Client: The target is a helix-turn-helix transcriptional regulator from Burkholderia, or possibly one domain of it: LAPLRRPSPAPLRRPATTFHHHFRQLTGMSPLQYQKWIRLNEARRLMLAERLDAASAAFRVGYASPTQFNREYSRLFGNSPRRDIDSLRGGADVALSIVASY

My starting minibinder is: MSEKEEIKRLLKEIKELFEEALREIKEKRLKPYAPELIMQIRMAIRLQRFVKRKRKEKKGGKKVKKEDIEGALEILEFRKAHMKRLLKKLRRE

Computed backbone of the complex, before any changes:
């Protein structure tokens, strides 16, 4: 699997370290952390809407290891993939609660 | 086009994309996409704080650094690209 790319599709006119500084300042996370956030949310969508299991969702969004996926997912969303999906199908809005804590 | 005008243009475009994405999520009941909109709100709040800080520094006699203006433009372009990708996903639902 290809490594995460920097989340800047526009031409880079300035050094990467200056971009990373402003990116953190204006988003609250590094570009790499932001790409992980997007991938984990897409995996969550795949599990909810397309009913993929956690390992399949992990591989679909670019994780080579379901163990690493589970760890990073739990860190971001506060629950394992299985528990998180069960809670969301029960009507709780866990995603909004976790994001709002930022 | 001046950098100030470019910032205003990007903010208007992002706002329009955001409103359209919100309509799609509400009409199609697409809750799993709400976190991406919430992240856009968080980034907008951080930009407002950044701008307020720079206005306070300017009133205190400091010049606004060109790097800070260029950094804000880069992040606005990043936000616009993200909103376009999100809206494309929502429309496919």

Consultant: All structures and binding effects here are computed, not measured, and may be mistaken.

Client: In the binder, what about histidine in place of Arg42, glycine in place of Ala72 and leucine in place of Ile75?

Consultant: The predicted effect is negative. Neither this design nor the start has a reliable placement on the target, so contacts cannot explain why.

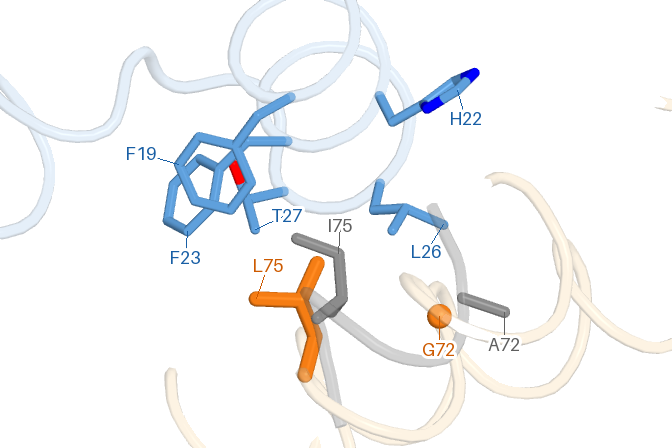
Leu75 and Gly72 with target Phe19, His22, Phe23 and Leu26; old side chains are gray, new ones orange and target residues blue. Here and below, any dashes link polar atoms that lie close in one sampled model; a bond that most other predictions lack is treated as absent in the text.

Client: Aspartate in place of Glu36, lysine in place of Arg46 and arginine in place of Glu70?

Consultant: These are predicted to weaken binding. One mutation reverses a charge, but with the binding position still uncertain, I cannot single it out.

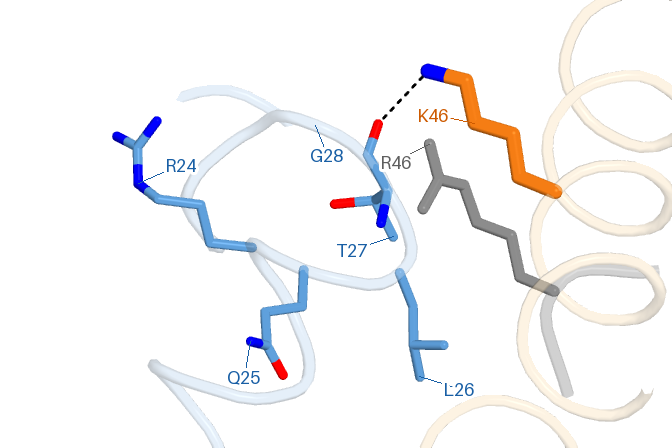
Lysine in place of Arg46, with target residues Arg24 through Gly28.

Client: Glutamate in place of Asp68, valine in place of Glu74 and leucine in place of Ile75, all in helix 3?

Consultant: That set is predicted to be harmful, again with no trustworthy interface to interpret. The start remains the best design so far.

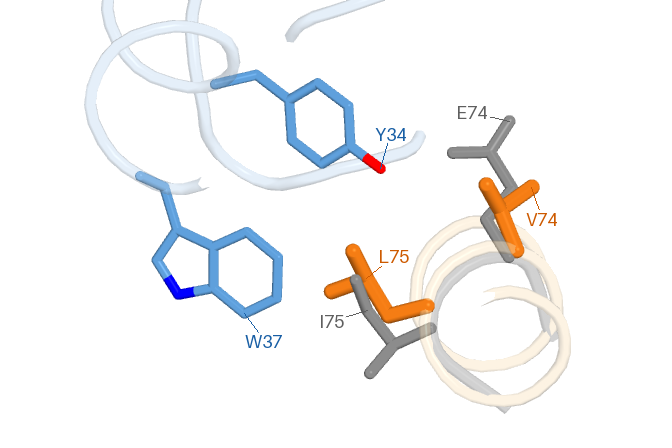
Leu75 and Val74 with target Tyr34 and Trp37, the old binder overlaid on the new pose.

Client: Aspartate in place of Lys31, in helix 2?

Consultant: This design is predicted to bind more tightly, and we keep it. The binder now adopts a credible pose, with Asp31 against target Ala95. It also lies near target Asp93, whose like charge should repel it, so local contacts do not readily explain the gain.

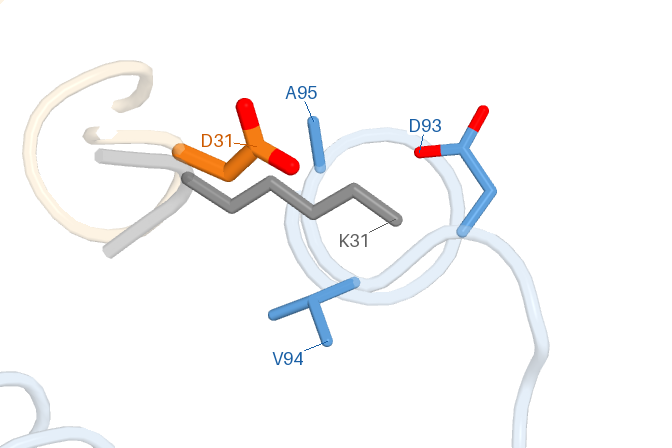
Aspartate in place of Lys31, with target Asp93, Val94 and Ala95.

Client: Building on that, alanine in place of Glu36 and isoleucine in place of Ala72?

Consultant: The pair is predicted to be helpful and carries forward. Glu36 lay against target Trp37, which alanine only grazes, while position 72 brushes target Leu26 before and after. The benefit may arise elsewhere: binder Phe50 now meets target His22, and binder Arg53 hydrogen-bonds to target Gln25.

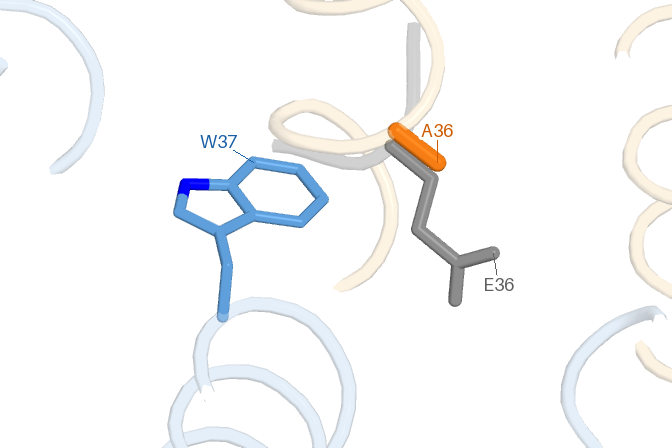
Alanine in place of Glu36, with target Trp37.

Client: Tyrosine in place of Met39, lysine in place of Met43 and phenylalanine in place of Ala81?

Consultant: The predicted effect is strongly negative, and the pose becomes unreliable. Met39 rested on target Met29, Tyr34 and Trp37, and Met43 on Thr27 and Tyr34; Ala81 had no lasting contact. Extra bulk or charge may disrupt this largely hydrophobic patch.

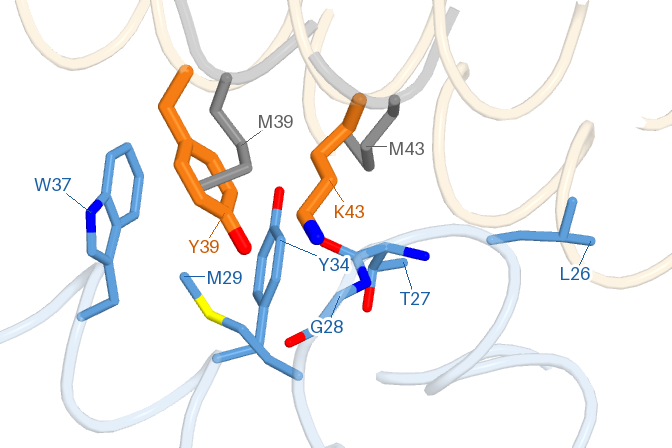
Tyr39 and Lys43 overlaid on the earlier pose, with target Leu26 through Met29, Tyr34 and Trp37.

Client: Methionine in place of Pro35 and tyrosine in place of Met43?

Consultant: They are predicted to weaken binding greatly, leaving no dependable pose. Pro35 nestled against target Trp37, Asn41, Ile98 and Tyr102, which may suit its compact ring. With Met43 also replaced, either mutation could be responsible.

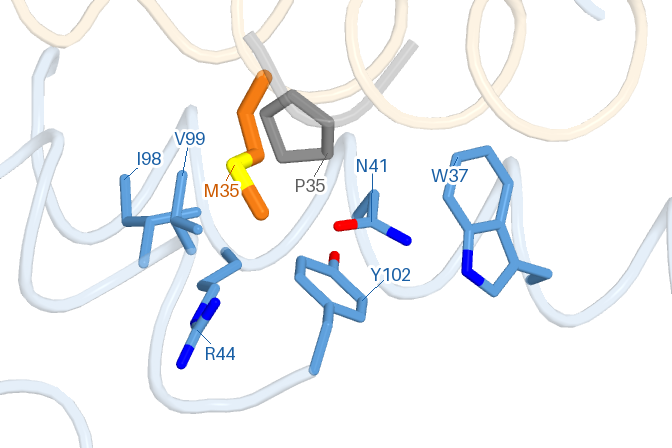
Methionine in place of Pro35, overlaid on the earlier pose, with target Trp37, Asn41, Ile98 and Tyr102.

Client: Isoleucine in place of Met43, alone?

Consultant: That is predicted to be very harmful, and the placement turns uncertain. Isoleucine is hydrophobic too, so shape probably matters: methionine's flexible, unbranched chain may fit against target Thr27 and Tyr34 where a branched one cannot.

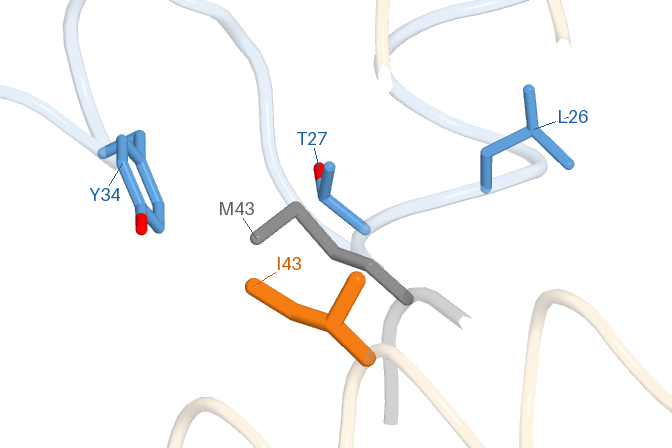
Isoleucine in place of Met43, with target Leu26, Thr27 and Tyr34.

Client: Alanine in place of Ile38 and arginine in place of Met43?

Consultant: This design is predicted to bind far more weakly, with no settled pose. Alanine offers less surface to target Val99 than Ile38 did, and arginine brings charge to methionine's site. Every replacement of Met43 has accompanied a large predicted loss.

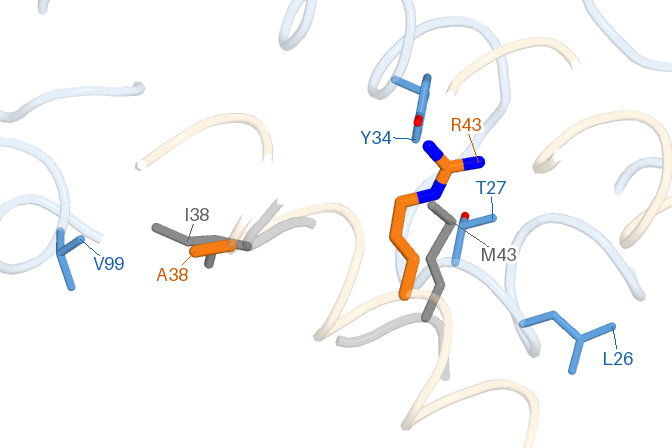
Arg43 and Ala38 overlaid on the earlier pose, with target Leu26, Thr27, Tyr34 and Val99.

Client: Lysine in place of Glu19 and valine in place of Ala34?

Consultant: The predicted effect is positive, giving a new best design so far. Position 19 has no steady contact either way, but Val34 reaches target Ala95 and Val99, which alanine did not. Binder Phe18 and Leu22 also gain Val99, and Phe18 meets Tyr102, while binder Pro35 leaves Trp37, Ile98 and Tyr102. Better hydrophobic coverage of the target's C-terminal end is a plausible cause.

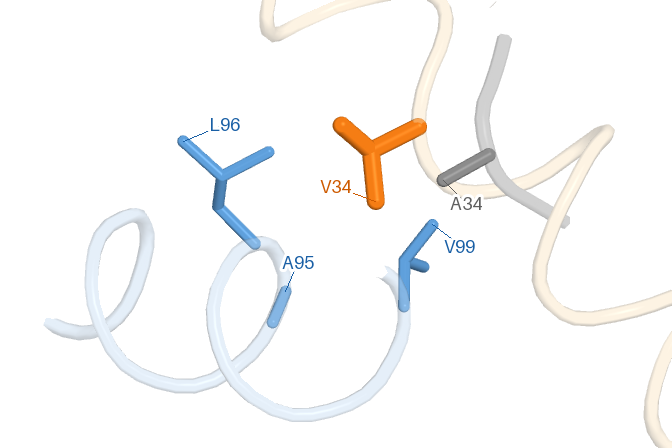
Valine in place of Ala34, with target Ala95, Leu96 and Val99.

Client: Leucine in place of Lys15 and valine in place of Phe78?

Consultant: Together they are predicted to weaken binding sharply, and the pose is no longer credible. Lys15 had no stable contact, whereas Phe78 lay against target Leu4, Phe23 and Tyr34. Valine may be too small for that aromatic cluster.

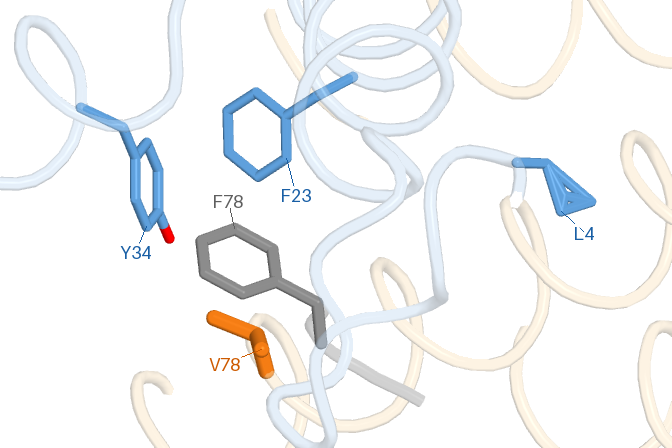
Valine in place of Phe78, with target Leu4, Phe23 and Tyr34.

Client: Histidine in place of Phe18 and threonine in place of Glu74?

Consultant: These are predicted to be very harmful, leaving the placement in doubt. Phe18 covered target Val99 and Tyr102; Glu74 touched target Leu12 and Phe19 and formed a salt bridge with Arg14. Histidine is more polar and threonine short and uncharged, so both sites could suffer.

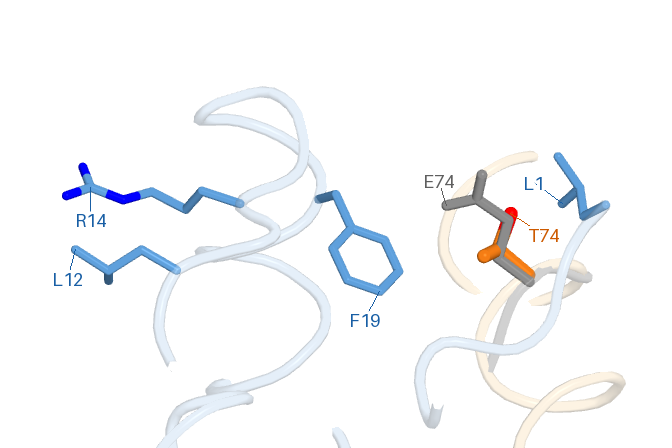
Threonine in place of Glu74, with target Leu1, Leu12, Arg14 and Phe19.

Client: Asparagine in place of Ala36 and phenylalanine in place of Leu37?

Consultant: The predicted effect is heavily negative, without a reliable pose. Ala36 skimmed target Trp37 and Asn41, and Leu37 sat against Val99. Both replacements are larger, so crowding is possible.

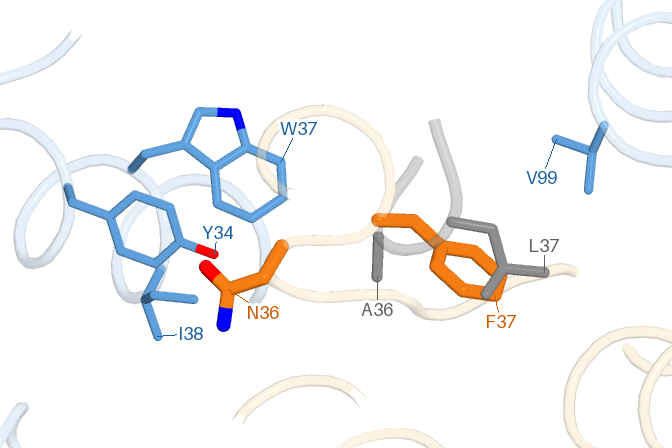
Phe37 and Asn36 overlaid on the earlier pose, with target Tyr34, Trp37, Ile38 and Val99.

Client: Serine in place of Gln40?

Consultant: It is predicted to weaken binding severely and unsettle the pose. Gln40 had no consistent target contact, so contacts offer no explanation. Serine's lower helix propensity might contribute.

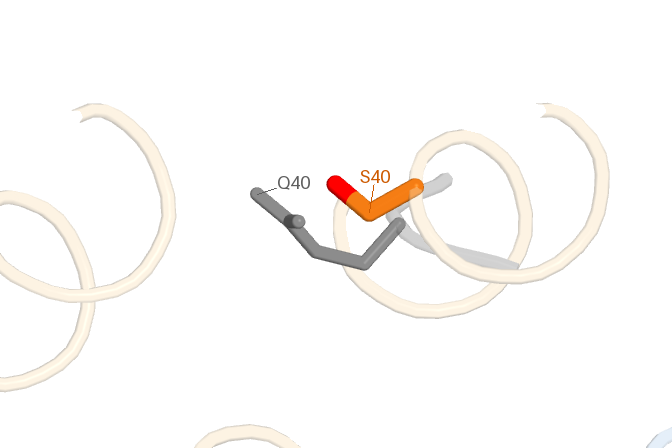
Serine in place of Gln40, with no target residue near enough to draw.

Client: Glycine in place of Met39 and threonine in place of Ile41?

Consultant: This pair is predicted to strengthen binding, so both stay. Glycine gives up target Met29 and Tyr34 and only brushes Trp37, while Thr41 keeps isoleucine's contacts with target Val99 and Tyr102 and adds Ile98. Binder Lys15 reaches Tyr102, and binder Leu22 and Val34 reach Leu96, though other contacts go, including binder Met43 with Thr27. Smaller side chains may let helix 2 settle differently.

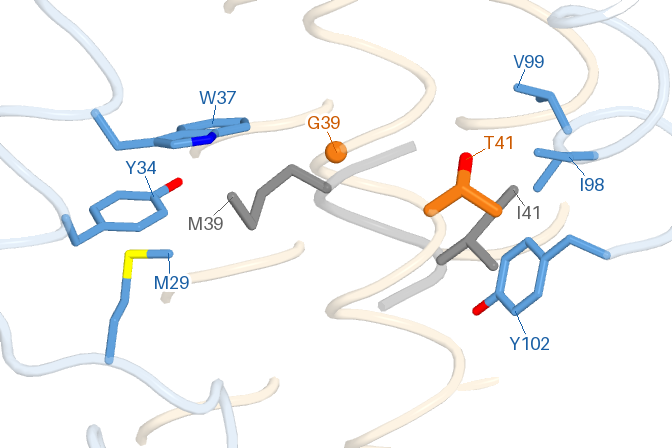
Thr41 and Gly39 with target Met29, Tyr34, Trp37, Ile98, Val99 and Tyr102.

Client: Phenylalanine in place of Tyr33 and glutamine in place of Gly71?

Consultant: The design is predicted to bind much more weakly, although it retains a pose. Position 33 still rests on target Arg45. Gln71 presses against target Phe19 and His22, where glycine barely reached the surface, and binder Asp68 gains a hydrogen bond to His22. Meanwhile, binder Lys15 loses Tyr102 and Leu22 loses Leu96. The added bulk may shift the binder, though the missing hydroxyl could also matter.

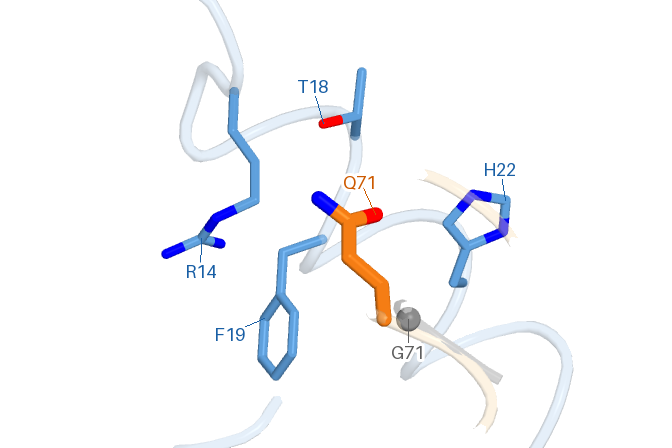
Glutamine in place of Gly71, with target Arg14, Thr18, Phe19 and His22, the old binder overlaid on the new pose.

Client: Arginine in place of Lys15, valine in place of Ile75 and tyrosine in place of Arg79?

Consultant: They are predicted to be helpful and are retained. Each keeps its predecessor's target partners: Arg15 has Tyr102, Val75 has Phe19, His22, Phe23 and Leu26, and Tyr79 grazes Tyr34. Binder Met43 regains Thr27, and binder Arg46 shifts its hydrogen bonding from the backbone of target Gln25 to that of Leu26 and Thr27. That adjustment may explain the gain.

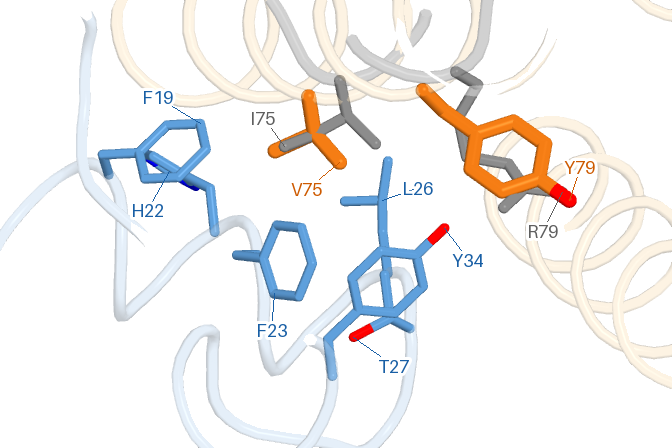
Val75 and Tyr79 with target Phe19, His22, Phe23, Leu26, Thr27 and Tyr34.

Client: Glutamate in place of Phe18?

Consultant: The predicted effect is strongly negative, and confidence in the pose disappears. Phe18 lay against target Tyr102. Considering the histidine design too, this site appears to prefer a nonpolar ring to a polar or charged group.

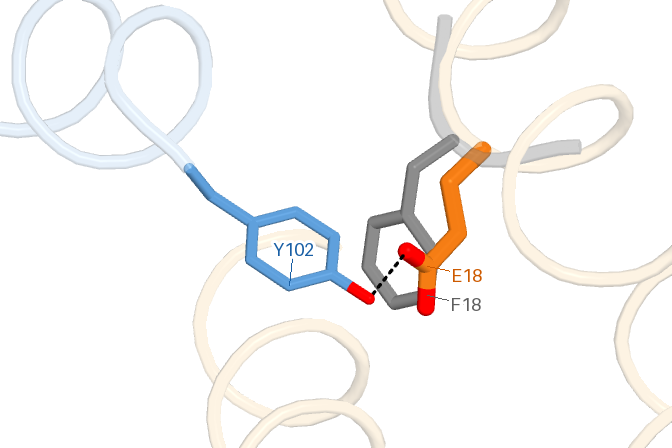
Glutamate in place of Phe18, with target Tyr102.

Client: Which design is best overall?

Consultant: The one that introduced Arg15, Val75 and Tyr79, on top of Lys19, Asp31, Val34, Ala36, Gly39, Thr41 and Ile72. It has a confident modelled interface and is predicted to bind far more tightly than the start: MSEKEEIKRLLKEIRELFKEALREIKEKRLDPYVPALIGQTRMAIRLQRFVKRKRKEKKGGKKVKKEDIEGILEVLEFYKAHMKRLLKKLRRE

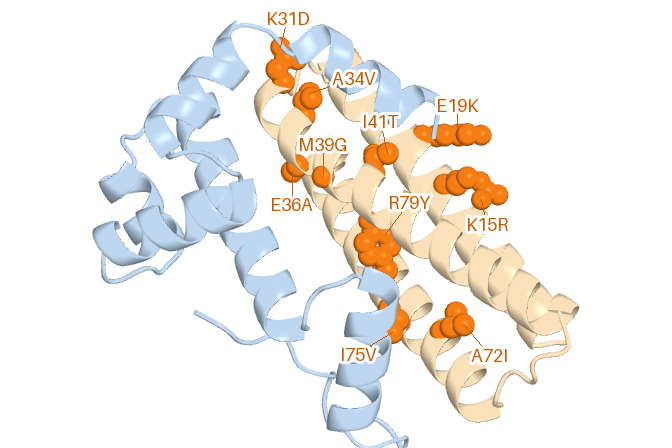
The final complex, target pale blue and binder pale orange, with side chains that differ from the start as orange spheres.

Client: What does this target want from a binder?

Consultant: The predictions favor broad hydrophobic coverage. Binder Phe18, Leu22, Val34, Leu37, Ile38 and Thr41 cover the target's Ala95-to-Tyr102 stretch, with compact Pro35 against Arg44, Leu48 and Leu88. Flexible Met43 lies against target Thr27, Met29, Tyr34 and Trp37, while aliphatic Val75 and aromatic Phe78 engage target Phe19 and Phe23.

Polar contacts complete the modelled interface: binder Arg46 bonds to the backbone of target Leu26 and Thr27, binder Gln40 and His82 to target Tyr34, and binder Lys89 pairs with target Glu42.

The clearest predictions favor keeping Asp31 and avoiding isoleucine at 43, serine at 40 and glutamate at 18. More tentatively, since these mutations came in groups, they favor small residues at 36, 39 and 71 and disfavor shrinking Phe78 or replacing Glu74.